# Fitting a minibinder to prefoldin subunit beta

The starting design is a 68-residue minibinder that lays its third strand alongside a strand of the target, prefoldin subunit beta. Its second helix covers the target's strands, while its first strand and the following loop meet the target's helices. All structures and outcomes here are computed predictions, untested by experiment.

Target sequence: MAENEEIQKEIIRLQNFERQMQAVMMQKQQIQVQLGEIGLALEELGKANEEEEVYKTIGNVMIKSSAKDAKSELEEKKTLMEGRMKTLEEQEGKLRGELQRLQKKLQEEMGSSDEAS

Starting design: MSVREAMRELARELEGRGITAVIIADGDDPAMVLTVPKDATDDDILSIFRLARRQLPRSVTVFIFRRR

In silico complex, binder last:
Amino acid sequence: MAENEEIQKEIIRLQNFERQMQAVMMQKQQIQVQLGEIGLALEELGKANEEEEVYKTIGNVMIKSSAKDAKSELEEKKTLMEGRMKTLEEQEGKLRGELQRLQKKLQEEMGSSDEAS
Amino acid sequence: MSVREAMRELARELEGRGITAVIIADGDDPAMVLTVPKDATDDDILSIFRLARRQLPRSVTVFIFRRR
Repeated sequence: MAENEEIQKEIIRLQNFERQMQAVMMQKQQIQVQLGEIGLALEELGKANEEEEVYKTIGNVMIKSSAKDAKSELEEKKTLMEGRMKTLEEQEGKLRGELQRLQKKLQEEMGSSDEAS
Repeated sequence: MSVREAMRELARELEGRGITAVIIADGDDPAMVLTVPKDATDDDILSIFRLARRQLPRSVTVFIFRRR
């Protein structure tokens, strides 16, 4: 009875890690889509001369800016998203290690149970 | 209506006017990049800006430029 409860607690813990991994993978997918979107915007702006007028919103107002400044702003946003991706990759690696360790522990506990019967 | 849904609705409306919209759906800093026709006047651009302000939350940054 106590042994089955411990195994069941470890299975719940495994399910929690799997849930966390799924969340990380979803966030990575969202950032990958956003990086593709920024890439398309940068491609369109790359067709313009650097001095070409770009209109930009600041709150309720529209200001004139330049293609150069708009590109720079989007490239900065791209860099921030790449940093977020790196953080998620580190989290993924951590979770993958935890999942492997727990899976091995459960295998050993279930193998020990089989030997006792 | 979510910010992402508002941006998508505006993009669909603008497509019928020959305006290409790129949506950057960053949850903290959402943006749209609107490419308008080469011959768009400043009044045309102001009209598009006013439409965007009516349909989008103030948190959405909009860039508007003329295609080449």

Substitutions always refer to the binder. Each trial modifies the running best, initially the starting design, and only a superior variant is carried forward.

## Trial 1

Problem: Binder Phe49 rests on target Thr57, Val61 and Met62, binder Arg58 hydrogen-bonds to target Asn60, and binder Ile64 pairs backbones with target Tyr55. What does F49L + R58H + I64F do?

Solution: The predicted effect is strongly negative, and no reliable binding arrangement emerges. Shrinking position 49 while enlarging 64 may spoil the fit, but neither is tested alone.

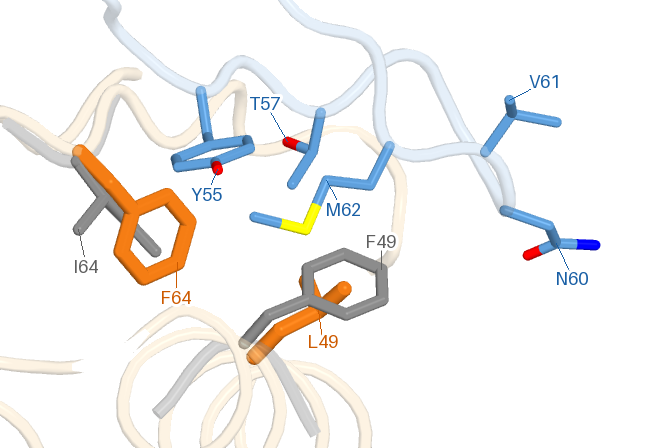
F49L + I64F near target Tyr55, Thr57 and Met62, with old side chains gray, new ones orange and target residues blue. These views use one predicted model apiece and draw its polar contacts as dashes; a bond that most other predictions lack is treated as absent in the text.

## Trial 2

Problem: Binder Asp29 forms a salt bridge with target Lys77, while binder Leu46 and Phe49 share target Met62. How does D29F + L46G + F49S fare?

Solution: It is inferior by the score. Binder Phe29 keeps only a backbone hydrogen bond, Gly46 hardly reaches the target, and Ser49 loses target Thr57 and Val61. Lost charge pairing and nonpolar coverage may both contribute.

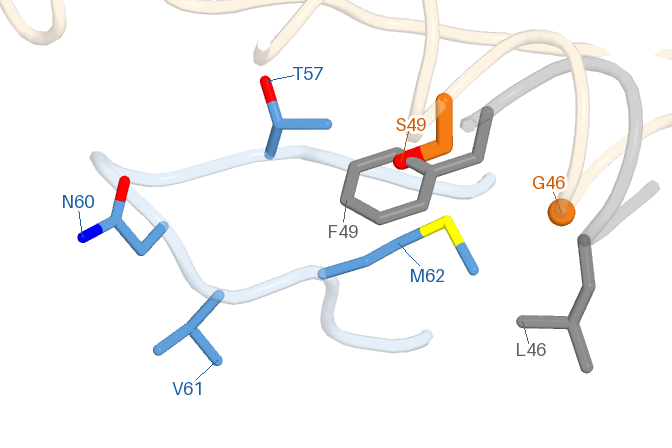
L46G + F49S beside target Thr57, Val61 and Met62.

## Trial 3

Problem: Binder Val62 pairs backbones with target Thr57, and binder Phe63 sits among target Val54, Lys56, Ala70, Glu73 and Leu74. What follows from V62E + F63H?

Solution: The variant is far inferior by the score and cannot be placed with confidence. Burying more polar side chains along this strand is probably costly.

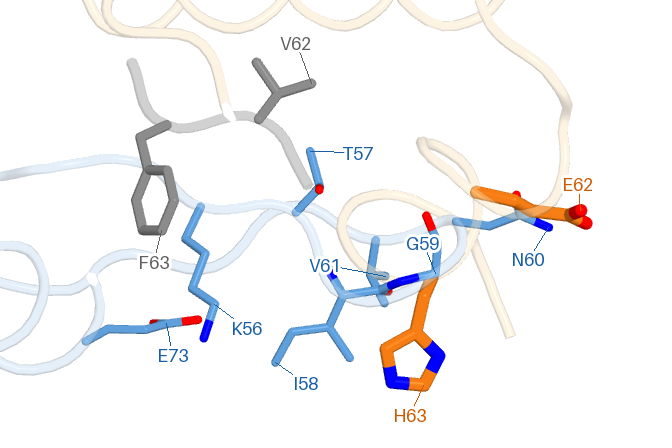
V62E + F63H overlaid on the earlier design's pose, near target Lys56, Thr57 and Glu73.

## Trial 4

Problem: Binder Arg53 and Arg58 hydrogen-bond to a target loop, at the Gly59 backbone and Asn60 respectively. What is the effect of R53K + R58M?

Solution: The predicted effect is neutral. Binder Lys53 hydrogen-bonds to target Asn60, and binder Met58 lies against target Gly59 and Asn60. The new contacts may simply offset those lost.

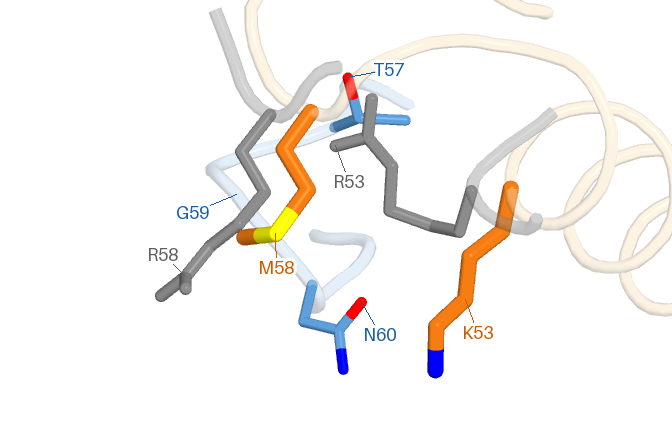
R53K + R58M by target Gly59 and Asn60.

## Trial 5

Problem: Binder Val22, in the first strand, touches target Glu37 and Ala41, and binder loop residue Asp28 grazes target Arg84. How does V22I + D28Y compare?

Solution: It is superior by the score and becomes the running best. The larger binder Ile22 also reaches target Leu40, while binder Tyr28 leans on target Arg84. Added packing at either site could explain the gain.

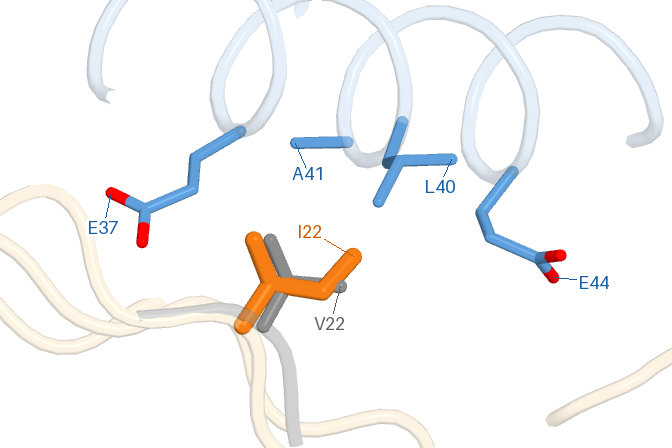
V22I against target Glu37, Leu40 and Ala41.

## Trial 6

Problem: Binder Ala25 hydrogen-bonds through its backbone to target Gln34, and binder Arg53 contacts target Gly59 and Asn60. What does A25N + R53L bring?

Solution: By the score, it is level with the running best. Binder Asn25 keeps the backbone bond, and binder Leu53 retains only target Asn60. Elsewhere, binder Asp26 gains a backbone bond to target Arg84, while binder Ile24 leaves target Lys77. The bond to target Gly59 appears dispensable.

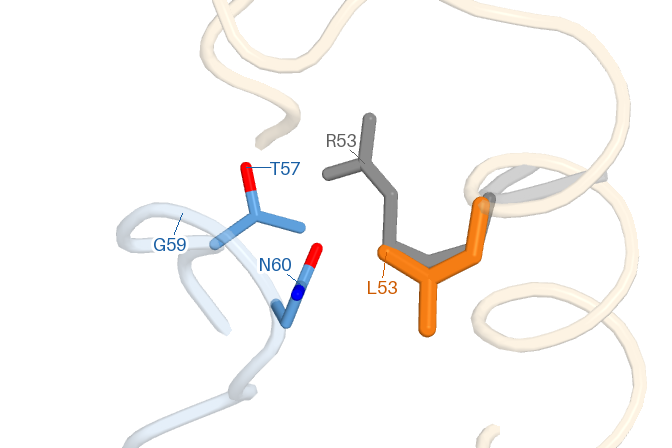
R53L near target Gly59 and Asn60.

## Trial 7

Problem: Binder Arg58 bonds to target Asn60, and the ring of binder Phe63 borders target Glu73. What happens with R58L + F63Y?

Solution: The prediction is essentially unchanged. Binder Tyr63 stays in the pocket and hydrogen-bonds to target Glu73, while binder Leu58 touches target Gly59 and Asn60 without hydrogen-bonding. The hydroxyl's new bond may only repay the cost of shedding water.

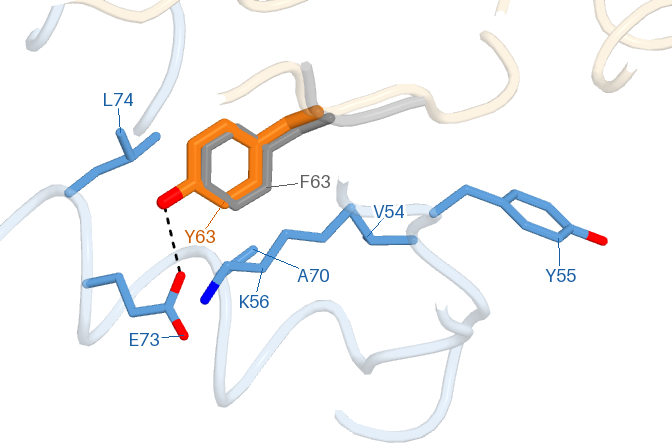
F63Y among target Val54, Glu73 and Leu74.

## Trial 8

Problem: Binder Thr35, in the second strand, has no lasting target contact, whereas binder Phe65 covers target Glu44, Leu45 and Val54. How does T35V + F65M fare?

Solution: The predicted effect is positive, and both substitutions are carried forward. Binder Val35 now meets target Glu44, and binder Met65 keeps the ring's partners. The added contact or methionine's flexible fit could be responsible.

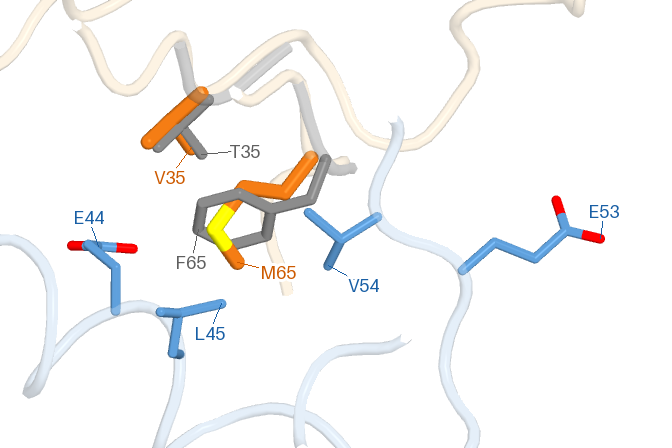
T35V + F65M beside target Glu44, Leu45 and Val54.

## Trial 9

Problem: Binder Ile45, in the second helix, nestles against target Tyr55 and Met62, and binder Ile64 pairs backbones with that tyrosine. What does I45T + I64P do?

Solution: A large negative effect is predicted, with no dependable model of the complex. Proline lacks the amide hydrogen used in strand pairing, making it a likely cause, though threonine may also weaken nonpolar packing.

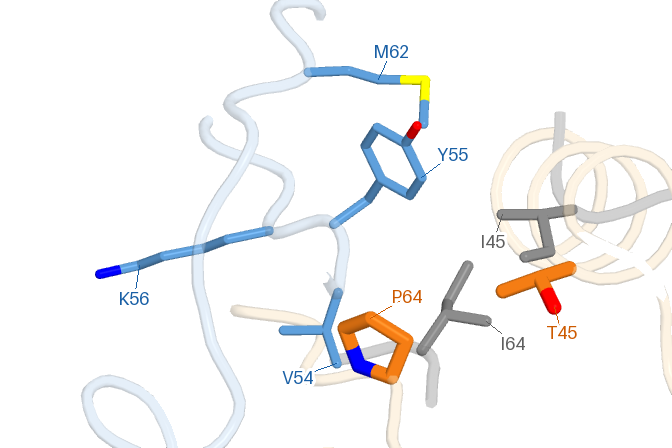
I45T + I64P near target Tyr55 and Met62.

## Trial 10

Problem: Binder Ile23 skims target Gln34 and Glu37, and binder Met65 contacts target Glu44, Leu45 and Val54. Where does I23L + M65L stand?

Solution: It roughly ties by the score. Binder Leu23 remains peripheral, and binder Leu65 keeps target Leu45 and Val54 but loses Glu44. The nonpolar partners seem to matter most here.

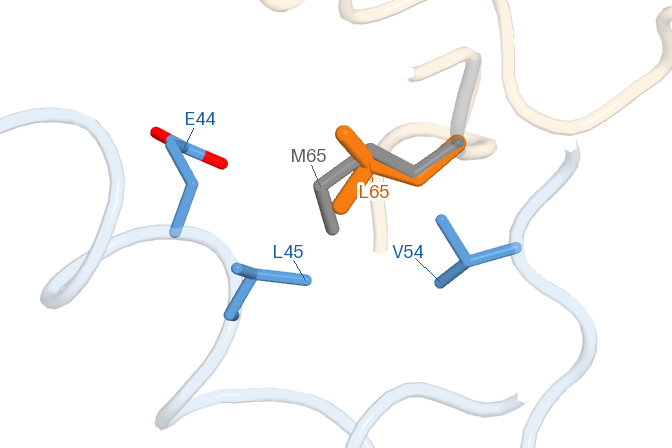
M65L against target Glu44, Leu45 and Val54.

## Trial 11

Problem: In the running best, binder Tyr28 only brushes target Arg84, and binder Met65 lies over target Glu44, Leu45 and Val54. What comes of Y28D + M65Y?

Solution: The predicted effect is negative. Binder Asp28 remains marginal, while binder Tyr65 adds contact with target Ala48 and a hydrogen bond to the target's Glu44 backbone. These contacts do not explain the decline, although a rigid, polar-tipped ring may fit less comfortably.

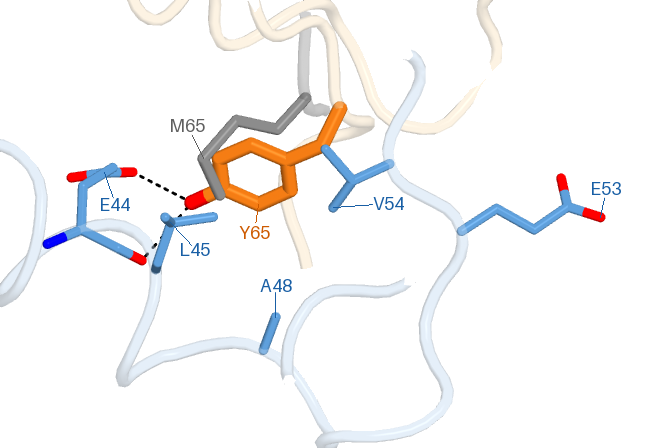
M65Y beside target Glu44, Leu45, Ala48 and Val54.

## Trial 12

Problem: Binder Asp26 touches target Met81 and forms a salt bridge with target Arg84. Binder Val62 and Ile64 pair with target Thr57 and Tyr55. How does D26L + V62N + I64N compare?

Solution: By the score it is far inferior, and its placement is uncertain. Leucine cannot form the salt bridge, and asparagine suits strands poorly, so either region could be at fault.

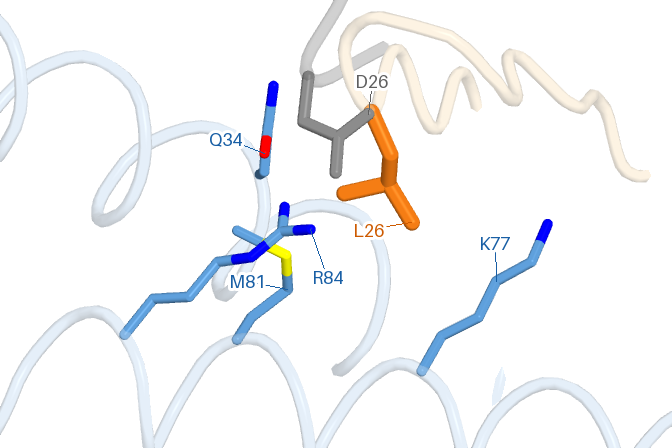
D26L near target Lys77, Met81 and Arg84.

## Trial 13

Problem: Binder Ile24 rests against target Glu37 and Ile38. Binder Arg68 contacts target Lys47 and Ala48 and pairs its charge with target Glu52. What does I24R + R68Y do?

Solution: The predicted effect is strongly negative. Binder Arg24 reaches target Ile38, Lys77 and Met81, bringing positive charge close to the lysine, which loses its bond to the binder's Asp29 backbone. Binder Tyr68 replaces the salt bridge with a hydrogen bond. Repulsion and lost attraction plausibly combine.

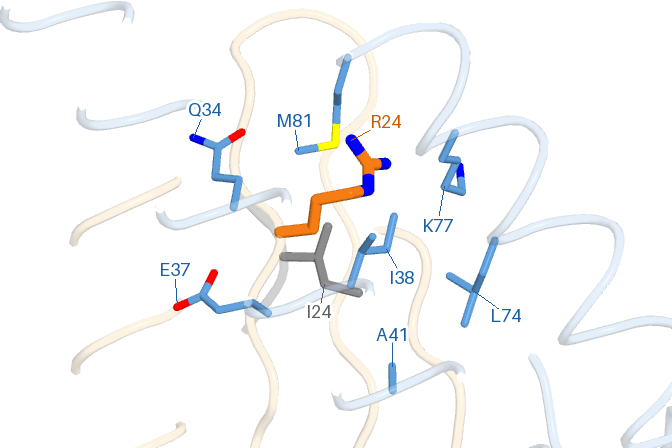
I24R among target Ile38, Lys77 and Met81.

## Trial 14

Problem: Binder Thr20 has no persistent partner, binder Ile23 grazes target Gln34 and Glu37, and the backbone of binder Ala25 bonds to target Gln34. What follows from T20K + I23P + A25T?

Solution: This variant is superior by the score and takes over as the running best. Binder Lys20 forms a salt bridge with target Glu44, which binder Ile22 now also touches. Binder Thr25 adds hydrogen bonding to target Glu37, while binder Pro23 stays peripheral. Engaging these glutamates probably helps, though no substitution is isolated.

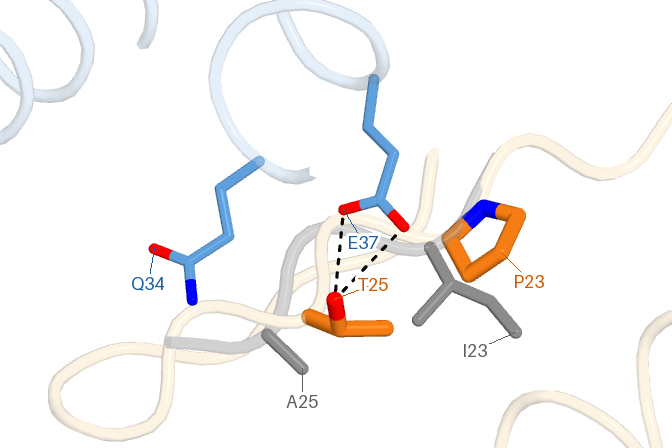
I23P + A25T by target Gln34 and Glu37.

## Trial 15

Problem: Binder Pro23 and Leu46 make only glancing contact with target Glu37 and Met62, respectively. How does P23A + L46Q fare?

Solution: No clear effect is predicted. Both replacements remain at the fringe of the interface, suggesting that proline itself is not essential to the previous gain.

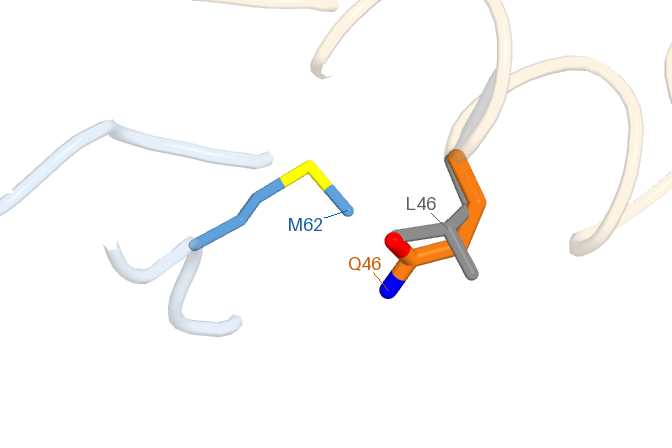
L46Q beside target Met62.

## Trial 16

Problem: Binder Phe63 still occupies its pocket beside target Glu73, and binder Arg67 makes no sustained contact. What is the effect of F63Y + R67A?

Solution: The predicted effect is neutral. Binder Tyr63 again hydrogen-bonds to target Glu73, and binder Ala67 stays unengaged. As in trial 7, either ring appears to serve.

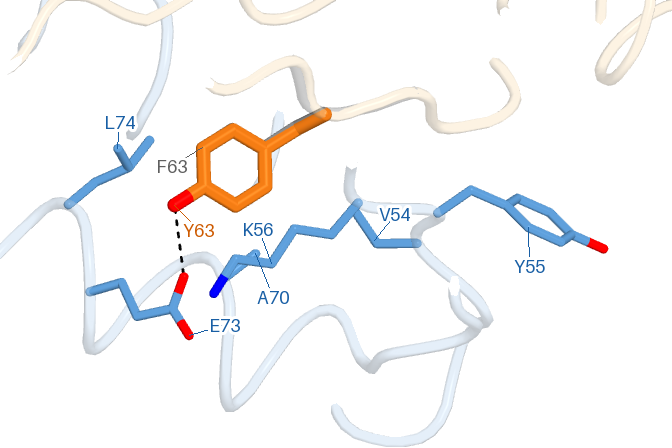
F63Y near target Lys56, Ala70 and Glu73.

## What this target wants from a binder

The overall best design comes from trial 14 and carries T20K + V22I + I23P + A25T + D28Y + T35V + F65M. It is far superior to the start by the score, and its interface is predicted with confidence.

Final design: MSVREAMRELARELEGRGIKAIPITDGYDPAMVLVVPKDATDDDILSIFRLARRQLPRSVTVFIMRRR

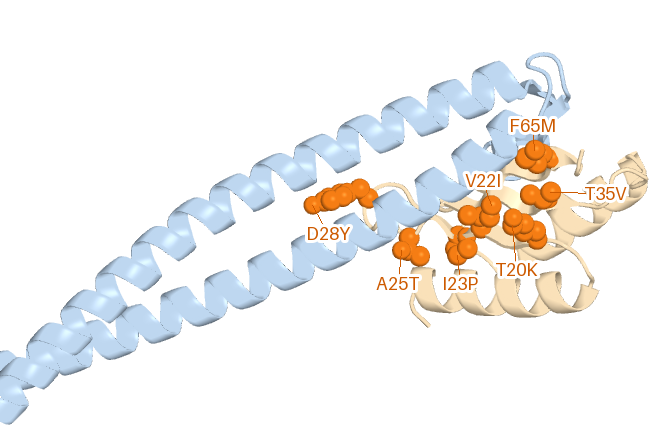
The whole final complex, with the target pale blue, the binder pale orange and side chains that differ from the start as orange spheres.

The predictions favor an intact binder strand, with Val62 and Ile64 pairing with target Thr57 and Tyr55. Around it, the binder does best with hydrophobic Ile45 and Phe49 over target Met62, phenylalanine or tyrosine at 63, and methionine or leucine at 65.

Along the target's helices, they favor nonpolar binder residues at 22, 24 and 35, bordered by matched polar groups. Binder Lys20, Thr25 and Arg68 meet target Glu44, Glu37 and Glu52, respectively, and binder Asp26 and Asp29 face the basic patch of target Lys77 and Arg84. Binder positions 23, 53, 58 and 67 appear more permissive.

The predictions argue against proline or polar replacements at binder positions 62 and 64, a smaller side chain at 49, positive charge at 24 beside target Lys77, and the removal of salt bridges. Each warning is an inference from substitutions made in combination.